Worked Problems in Binder Design: A Minibinder Against the Lipoprotein LppJ

The target is LppJ, a lipoprotein from Mycobacterium asiaticum; the sequence shown may be only one domain of it. The binder is an 85-residue minibinder.

Target sequence: MGAIFVSVDRLHATPADALSRADNVSDEQSRAQAVGAAGRVVDVAGLRPTTAGYLLMSCGGHEDPPYQGAIHLTFALPTEQRADTYFQTVAAALRSDGWIEGLPPGGHAYGSTLSKDGVTVILYRHDDNPGLGVLRLYGECRNTNDHRNDATGWVDVTSQVGLGR

Starting binder sequence: QRYEGYPGLEMLPDYIVEIIVDEVEKVIDDLTEKKFEEAVGEVREKLKESNSHYFKDNNPFVEEVLREAVRDAIEYIEEKRREAQ

In silico complex, binder last:
């Protein structure tokens, strides 16, 4: 009963959540939050990104608003350092930058989940290429602009996260 | 939240995850690299039929996200089977 009431309908920015989160952000602000946060993580942790993609992703289960910015980023692991130690170093750098660590992702080597200012980052070793790490990021679920009929796909933002500051 | 701890699933809408899990269920008992690639292909085709904006264009990020989702679905199903004993 209560679980059904809480599930899908609340993810569509209905009831109290829609009203309490009425501080809508634009598509540009969603992207700026996600790309900016990814760039900050790259800088703070000293990552060497190889690819980065951006998607304006539905927070709910049906591609309806609200939306959040999402990043999928790969980065090169150093060849002289054990991967487990490297991931611990990355997580420590983020914690020093004010990120709060949560439960690690299951099923992935050396995974960490960290959050700061409504942004969530998940890091782990790439499942198919042991020389790479993966960073997945999602921003705040605050973009209520309706894109059911004009959604975009992934956009290459590699140059925007790997720039030297 | 339903797929907490499985990042390749947790960023996808539930109906997409259900498609992925359903296809993985078909191959998981005798999983090979060939069957993994077949599952990825079947999911890709079904998602194109669904007109999801996540998969409306063919690009390398879509493929990477899809493969990660299939791998997480494998782990998810294996964990659920261990729990069910």
């Amino acid at each position: 009963m209560g679980a059904i009431f809480v599930s899908v309908d609340r993810l569509h920015a209905t009831p109290a959540d829609a009203l309490s989160r009425a501080d809508n952000v634009s598509d540009e602000q969603s992207r700026a939050q996600a790309v900016g946060a990814a760039g900050r993580v790259v800088d703070v942790a000293g990552l060497r990104p190889t690819t980065a993609g951006y998607l304006l992703m539905s927070c709910g289960g049906h591609e309806d608003p609200p939306y959040q910015g999402a990043i999928h980023l790969t980065f090169a692991l150093p060849t002289e350092q054990r991967a487990d130690t490297y991931f611990q170093t990355v997580a420590a750098a983020l914690r020093s930058d004010g990120w709060i660590e949560g439960l690690p992702p299951g099923g992935h080597a050396y995974g960490s989940t960290l959050s700061k200012d409504g942004v969530t980052v998940i890091l782990y070793r790439h499942d198919d290429n042991p020389g790479l790490g993966v960073l997945r990021l999602y921003g705040e679920c605050r973009n209520t602009n309706d894109h059911r009929n004009d959604a975009t796909g992934w956009v290459d933002v590699t140059s925007q996260v790997g720039l030297g500051r | 939240q339903r797929y907490e701890g499985y990042p390749g699933l947790e960023m996808l809408p539930d109906y997409i995850v259900e498609i992925i899990v359903d296809e993985v269920e078909k191959v998981i008992d005798d999983l090979t690299e060939k069957k993994f690639e077949e599952a990825v292909g079947e999911v890709r085709e079904k998602l194109k039929e669904s007109n999801s904006h996540y998969f409306k264009d063919n690009n390398p990020f879509v493929e990477e996200v899809l493969r990660e989702a299939v791998r997480d679905a494998i782990e998810y199903i294996e964990e659920k089977r261990r729990e069910a004993q």

Every structure and outcome here is computed, not measured: each verdict comes from how a structure prediction model scores the interface, and no assay stands behind it.

The target's site combines strands and loops. Its strands offer a mostly nonpolar patch (Ala52, Gly53, Leu55, Met57, Ile122) along with His72, Tyr124, Arg136 and Tyr138. The loops around them supply Glu63, Pro105, His108, His126, the acidic pair Asp127 and Asp128, and a stretch from Ala151 to Val157 that includes Trp154.

In the starting model, the binder's loops place Pro7 against Pro105 and Ile122, and Lys56 against the backbone of Ala151. Its helix 3 sets Phe61 on Ala52 and Trp154, Glu68 opposite Arg136, and Arg71 opposite Asp128. In each problem a mutant is compared with the parent, the best design so far.

1. Would Tyr15Trp together with Glu64Thr be a gain or a loss for binding to the target?
Prediction: Neither one. The parent stays. In helix 1, Tyr15 packs on the target's Gly61 and His62 and hydrogen-bonds to Glu63; Trp15 packs on Glu63 alone. In helix 3, Glu64 packs on His72 and hydrogen-bonds to His126, while Thr64 only grazes His72. A new backbone hydrogen bond between the binder's Asp14 and the target's Gly61 may offset part of what is lost.

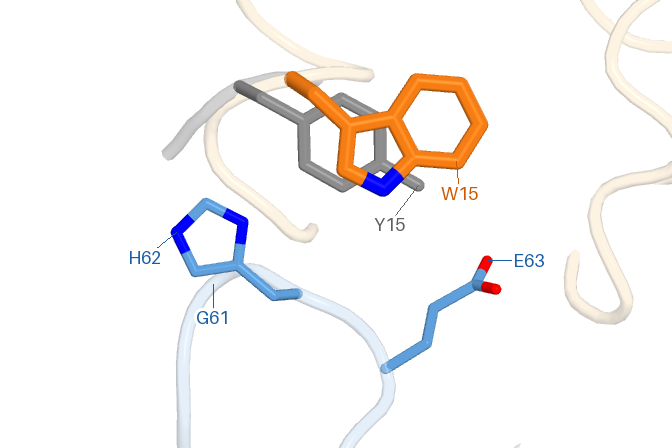
Close-up of Tyr15Trp, with the old side chain gray, the new one orange, and the target's Gly61, His62 and Glu63 blue. Dashes in these pictures mark polar contacts in a single prediction; a bond that most other predictions lack is treated as absent in the text.

2. Is binding to the target preserved in the mutant carrying Ser52Asp, Tyr54Phe and Glu68Gln?
Prediction: No, it's reduced. The parent stays. Its loop residues Ser52 and Tyr54 hydrogen-bond to the target's Glu63 and to the backbone of Ser58, and Glu68 in helix 3 forms a salt bridge with Arg136. The model finds no dependable placement for the mutant, so its new contacts cannot be read. One plausible factor is that Gln68 has no charge to offer Arg136, but the three mutations are not separated.

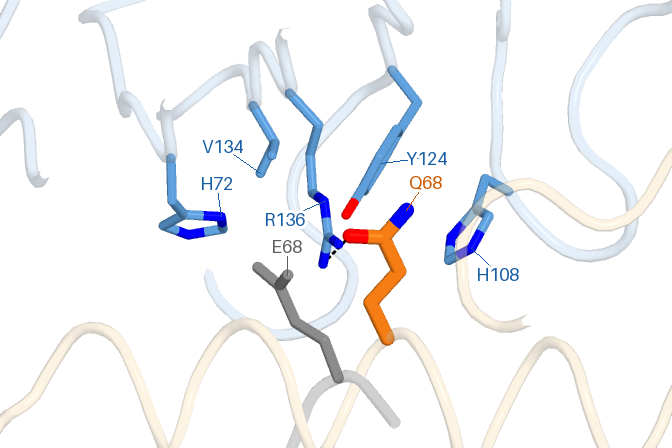
Close-up of Glu68Gln, with the target's His72, His108, Tyr124, Val134 and Arg136.

3. Does the mutant with Glu10Arg, Lys56Ile and Phe61Tyr bind the target less or more avidly than the parent?
Prediction: Less avidly. The parent stays. Arg10, in a loop, now packs on the target's Tyr138. Tyr61, in helix 3, keeps Ala52, Gly53 and Trp154, exchanging Asp156 for Thr51. The clearest loss is in the loop at 56, where the lysine side chain hydrogen-bonds to the backbone of Ala151 and Ile56 holds nothing steadily. An isoleucine side chain cannot hydrogen-bond, which probably contributes.

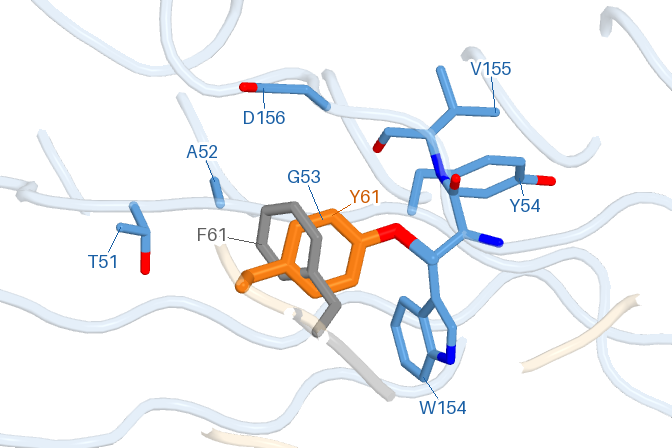
Close-up of Phe61Tyr, with the target's Thr51, Ala52, Gly53, Tyr54, Trp154, Val155 and Asp156.

4. Relative to the parent, is the mutant with Glu4Ser, Pro7Ile and Phe61Val a tighter or a looser binder of the target?
Prediction: Tighter. All three mutations carry forward into a new parent. Ile7, in a loop, keeps the target's Pro105, Ile122 and Tyr124 and trades His108 for Arg136. Val61 keeps Ala52, Gly53 and Trp154 and trades Asp156 for His72. Position 4 touches little before or after. Both new aliphatic side chains suit a largely nonpolar surface, a likely reason for the gain, though it cannot be assigned to either one.

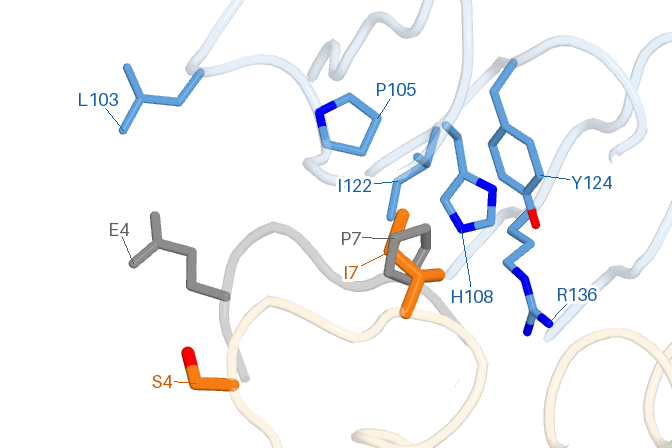
Close-up of Pro7Ile and Glu4Ser, with the target's Leu103, Pro105, His108, Ile122, Tyr124 and Arg136.

5. Up, down, or flat: binding after Glu68Gln with Arg71Gln?
Prediction: Down, and by a wide margin. The parent stays. Both positions lie in helix 3. Gln68 keeps a hydrogen bond to the target's Tyr124 but loses His72 and the salt bridge with Arg136; Gln71 still packs on Asp127 but loses its salt bridge with Asp128. The binder also shifts, and its Asp72 now pairs with Arg136. Removing two charges that face opposite charges probably explains much of the drop.

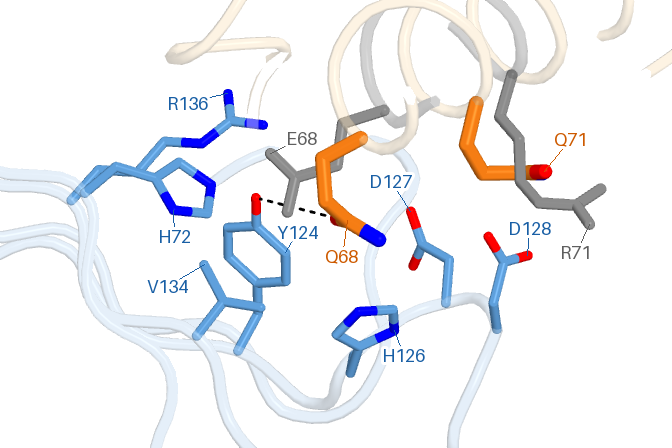
Close-up of Glu68Gln and Arg71Gln, with the target's His72, Tyr124, His126, Asp127, Asp128, Val134 and Arg136.

6. Would Ile7Val combined with Glu64Lys be a gain or a loss for binding to the target?
Prediction: A loss, and a large one. The parent stays. There, Ile7 packs on the target's Pro105, Ile122, Tyr124 and Arg136, and Glu64 packs on His72 and Thr74 while hydrogen-bonding to His126. The mutant has no trustworthy pose. Valine is only slightly smaller than isoleucine, so the charge reversal at 64 is the more drastic change, but the contacts cannot show which mutation does the damage.

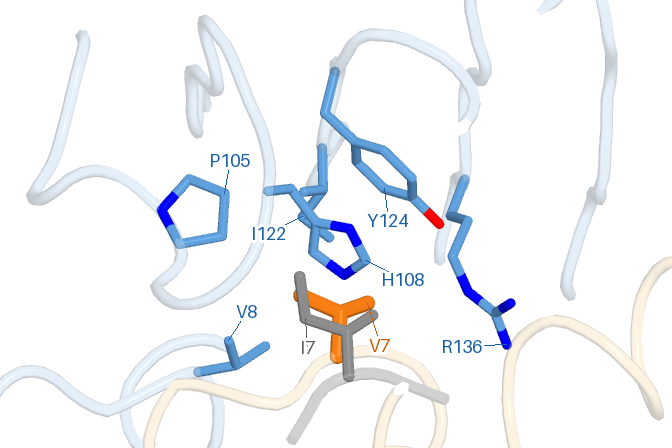
Close-up of Ile7Val, with the target's Val8, Pro105, His108, Ile122, Tyr124 and Arg136.

7. Is binding to the target preserved in the mutant with Tyr15Trp and Val61Ile?
Prediction: No, it's reduced. The parent stays. Trp15 matches Tyr15 here, packing on and hydrogen-bonding to the target's Glu63. Ile61 keeps Gly53 and Trp154 but gives up Ala52 and His72, and the binder's Glu64 also stops packing on His72. The extra bulk of isoleucine may fit less well than valine.

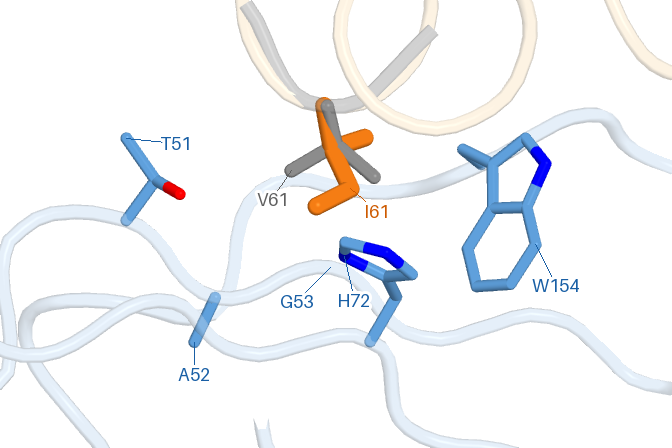
Close-up of Val61Ile, with the target's Thr51, Ala52, Gly53, His72 and Trp154.

8. Does the mutant with Leu12His and Arg67Gln bind the target less or more avidly than the parent?
Prediction: Less avidly, by a large margin. The parent stays. Its loop residue Leu12 only brushes the target's Gly61, whereas Arg67, in helix 3, forms a salt bridge with Asp128. The mutant's pose is too uncertain to read. Uncharged glutamine cannot replace that salt bridge, a probable part of the loss, but the effect of His12 is not isolated.

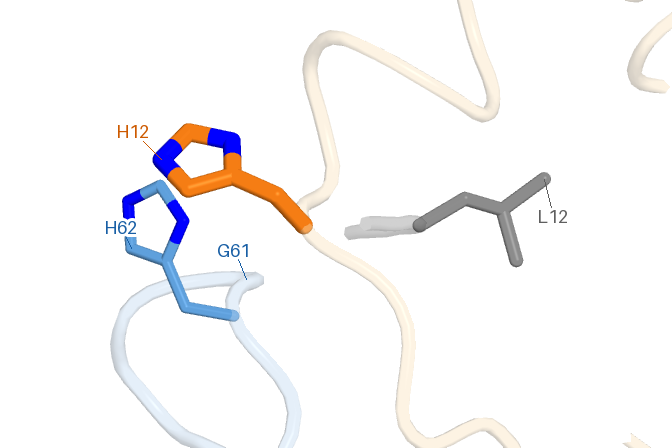
Close-up of Leu12His, the mutant laid onto the earlier design's pose, with the target's Gly61 and His62.

9. Relative to the parent, is the mutant with Glu10Asp and His53Ala a tighter or a looser binder of the target?
Prediction: Tighter. Both mutations carry forward into a new parent. Both sites are in loops. Asp10 now packs on the target's Tyr138, which Glu10 does not steadily reach. His53 packs on Glu63, Ala151 and Thr152; Ala53 keeps only Ala151. Elsewhere, Ile7 gains a backbone hydrogen bond to Arg136 and Met11 packs on Arg136 and Trp154, while Tyr54 loses Met57 and Glu63. With contacts both won and lost, the cause of the gain stays open.

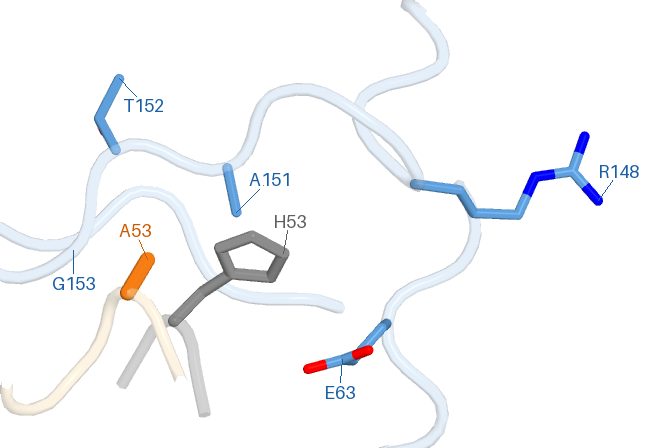
Close-up of His53Ala, with the target's Glu63, Arg148, Ala151, Thr152 and Gly153.

10. Up, down, or flat: binding after Ile7Tyr, Glu64Lys and Asp72Arg?
Prediction: Down, far down. The parent stays. Its Ile7 packs on the target's His108, Ile122 and Tyr124, its Glu64 packs on Thr74 and hydrogen-bonds to His126, and its Asp72 just grazes His108. No reliable pose emerges for the mutant. Tyrosine is much bulkier than isoleucine and two acids become bases, so any of the three could be responsible.

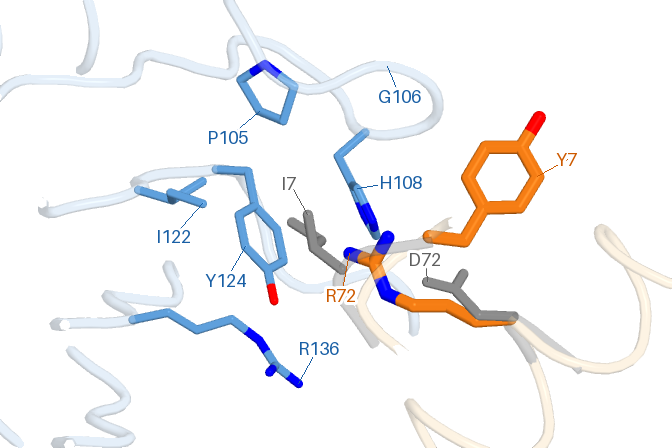
Close-up of Ile7Tyr and Asp72Arg, the mutant laid onto the earlier design's pose, with the target's Pro105, Gly106, His108, Ile122, Tyr124 and Arg136.

11. Would Tyr54Lys, Glu64Ala and Arg71Ile together be a gain or a loss for binding to the target?
Prediction: A loss, again a large one. The parent stays. It packs Tyr54 on the target's Leu55, hydrogen-bonds Glu64 to His126 and pairs Arg71 with Asp128. The mutant's placement is unreliable. Isoleucine has no charge for Asp128, which is likely to hurt, though the other two mutations may hurt as well.

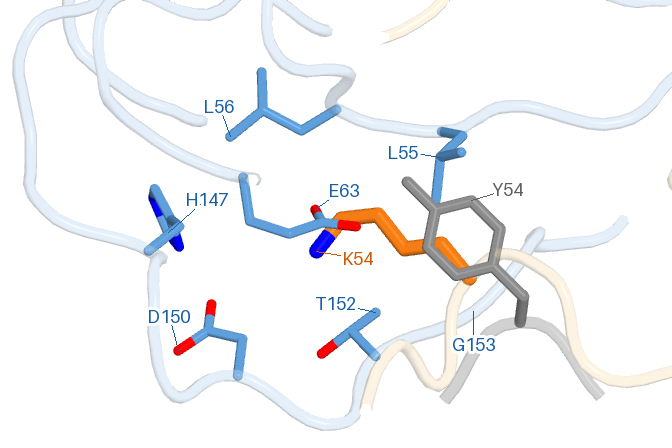
Close-up of Tyr54Lys, with the target's Leu55, Leu56, Glu63, His147, Asp150, Thr152 and Gly153.

12. Is binding to the target preserved in the mutant with Asp30Glu, Ala53Glu and Tyr54Met?
Prediction: Yes, essentially preserved. The parent stays. Position 30 makes no steady contact with either residue. Glu53 packs on the target's Ala151 just as Ala53 does. Met54 trades Tyr54's packing on Leu55 for light touches on Leu55, Thr152, Gly153 and Trp154. Methionine is nonpolar, which may be why it passes here.

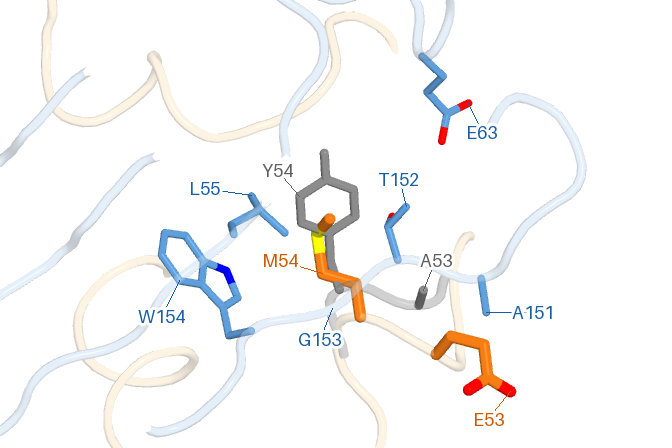
Close-up of Tyr54Met and Ala53Glu, with the target's Leu55, Glu63, Ala151, Thr152, Gly153 and Trp154.

13. Does the mutant with Asp14Tyr, Arg67Tyr and Glu68Arg bind the target less or more avidly than the parent?
Prediction: Less avidly, and markedly so. The parent stays. Tyr14, in helix 1, keeps its backbone hydrogen bond to the target's Gly61 and adds packing there and on His62. Tyr67 barely meets Asp128, losing Arg67's salt bridge. Arg68 turns to Asp127 for a new salt bridge and abandons His72, Tyr124 and Arg136. An arginine at 68 would repel Arg136, a likely contributor.

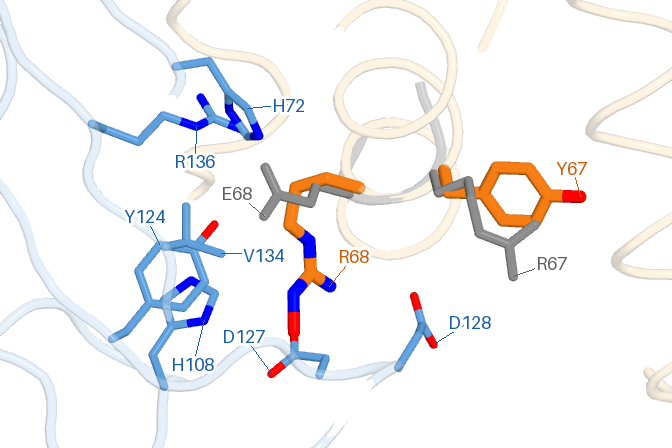
Close-up of Glu68Arg and Arg67Tyr, with the target's His72, His108, Tyr124, Asp127, Asp128, Val134 and Arg136.

14. Relative to the parent, is the mutant with Tyr54Phe, Asn59Ala and Arg71Gln a tighter or a looser binder of the target?
Prediction: Looser, by a wide margin. The parent stays. Its loop residue Asn59 hydrogen-bonds through its side chain to the backbone of the target's Trp154, Tyr54 packs on Leu55, and Arg71 pairs with Asp128. The mutant has no pose worth interpreting. Alanine cannot make that side-chain hydrogen bond and glutamine cannot make the salt bridge; both probably matter, in unknown shares.

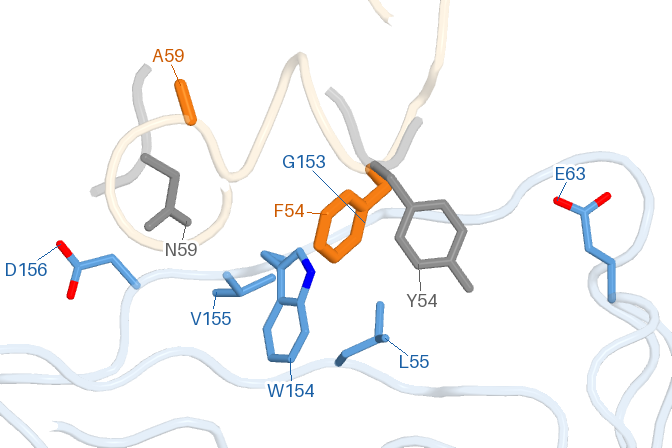
Close-up of Tyr54Phe and Asn59Ala, the mutant laid onto the earlier design's pose, with the target's Leu55, Glu63, Gly153, Trp154, Val155 and Asp156.

15. Up, down, or flat: binding after Met11Phe with Asp57Gly?
Prediction: Up. Both mutations carry forward into a new parent. Both are in loops. Met11 packs on the target's Met57, Arg136, Tyr138 and Trp154; Phe11 packs on Met57 alone. Gly57 lightly touches Thr152 and Trp154, where Asp57 has no steady contact. The binder shifts: Ile7 regains Pro105, and Tyr54 regains Met57 and hydrogen-bonds to the backbone of His62, while Asp14 loses its bond to Gly61. The contacts do not single out a cause.

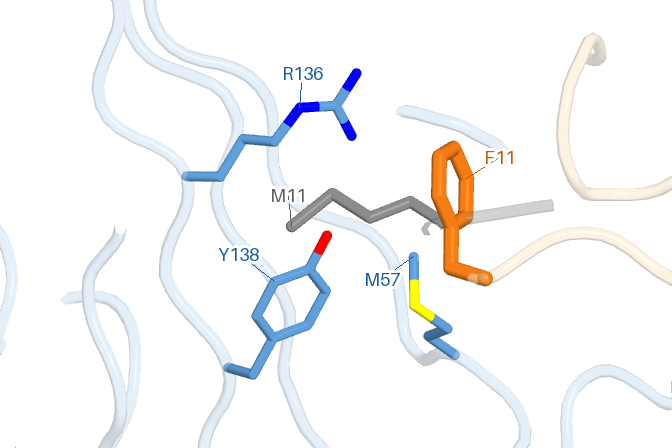
Close-up of Met11Phe, the old binder laid onto the new pose, with the target's Met57, Arg136 and Tyr138.

16. Would Pro13Gln with Lys56Leu be a gain or a loss for binding to the target?
Prediction: A loss. The parent stays. Gln13, in a loop, keeps the target's Gly61 and adds His62. Lys56 hydrogen-bonds through its side chain to the backbone of Ala151, shares a backbone-to-backbone bond with Trp154, and packs on Thr152 and Gly153; Leu56 keeps only Gly153. As with isoleucine earlier, an aliphatic side chain cannot supply the lysine's hydrogen bond, a likely part of the loss.

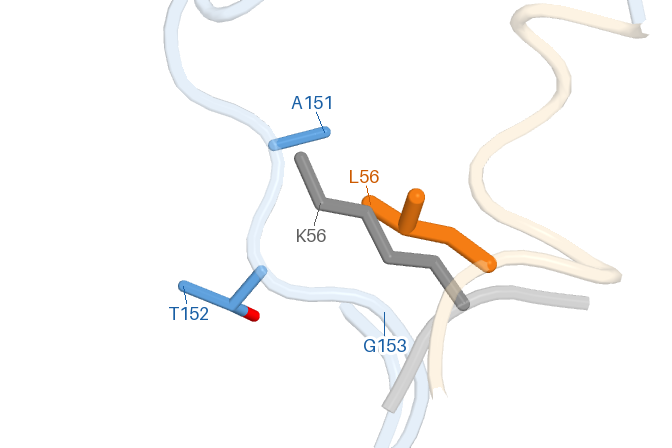
Close-up of Lys56Leu, with the target's Ala151, Thr152 and Gly153.

17. Is binding to the target preserved in the mutant with Leu12His, Pro13Glu and Val61Ile?
Prediction: No, it's greatly reduced. The parent stays. His12 gains packing on the target's Cys59 and a hydrogen bond to its backbone, and Glu13 gains His62 and Glu63. Ile61 adds Thr51 but loses His72. The binder shifts, and Tyr15 loses Glu63 while Tyr54 loses its hydrogen bonds to His62 and Trp154. Glu13 sets a negative charge beside Glu63, which may be part of the trouble. New contacts do not guarantee a better prediction.

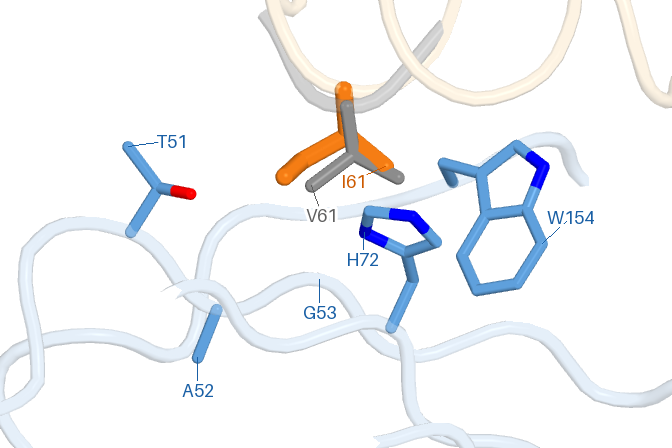
Close-up of Val61Ile, with the target's Thr51, Ala52, Gly53, His72 and Trp154.

The best design overall is therefore the parent that came from Met11Phe with Asp57Gly. It also carries Glu4Ser, Pro7Ile, Phe61Val, Glu10Asp and His53Ala, and it is predicted to be far better than the starting binder.

Final binder sequence: QRYSGYIGLDFLPDYIVEIIVDEVEKVIDDLTEKKFEEAVGEVREKLKESNSAYFKGNNPVVEEVLREAVRDAIEYIEEKRREAQ

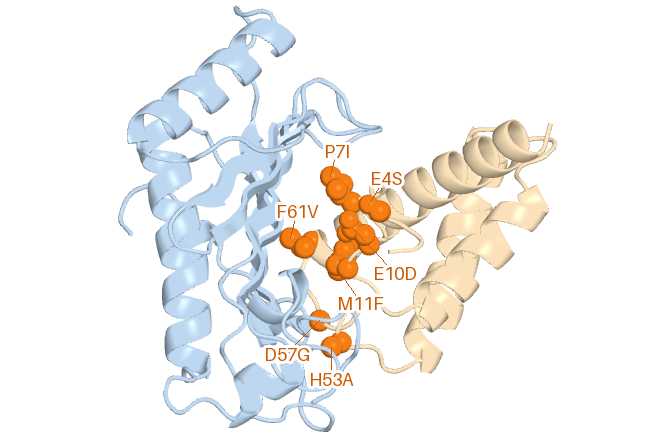
The whole final complex, target pale blue and binder pale orange, with the side chains that differ from the start as orange spheres.

What does this target want from a binder? The predictions favor matching its charges from helix 3. Position 68 calls for an acid facing the target's Arg136: glutamine and arginine appear only in weaker mutants. Position 71 calls for a base facing Asp128, and position 67 seems to as well. All these replacements came in company, so the size of each effect is uncertain.

Against the nonpolar patch, the predictions favor a compact aliphatic residue at 61. Valine arrives with a gain, and both mutants with isoleucine there do worse. Isoleucine at 7 belongs to the best design; valine and tyrosine there fare badly, but each time alongside Glu64Lys.

In the loops, lysine at 56 looks worth keeping for its hydrogen bond to the backbone of Ala151, since both aliphatic replacements accompany losses. Asn59 probably deserves the same care. Position 53 accepts alanine or glutamate, and 54 may tolerate methionine. Phenylalanine at 11 comes with a gain that the contacts do not explain.

Three things are best avoided: neutralizing or reversing the helix 3 charges that face opposite charges, placing lysine at 64, and putting histidine at 12. The last two rest on mutants that also carried other mutations, so they are cautions, not rules.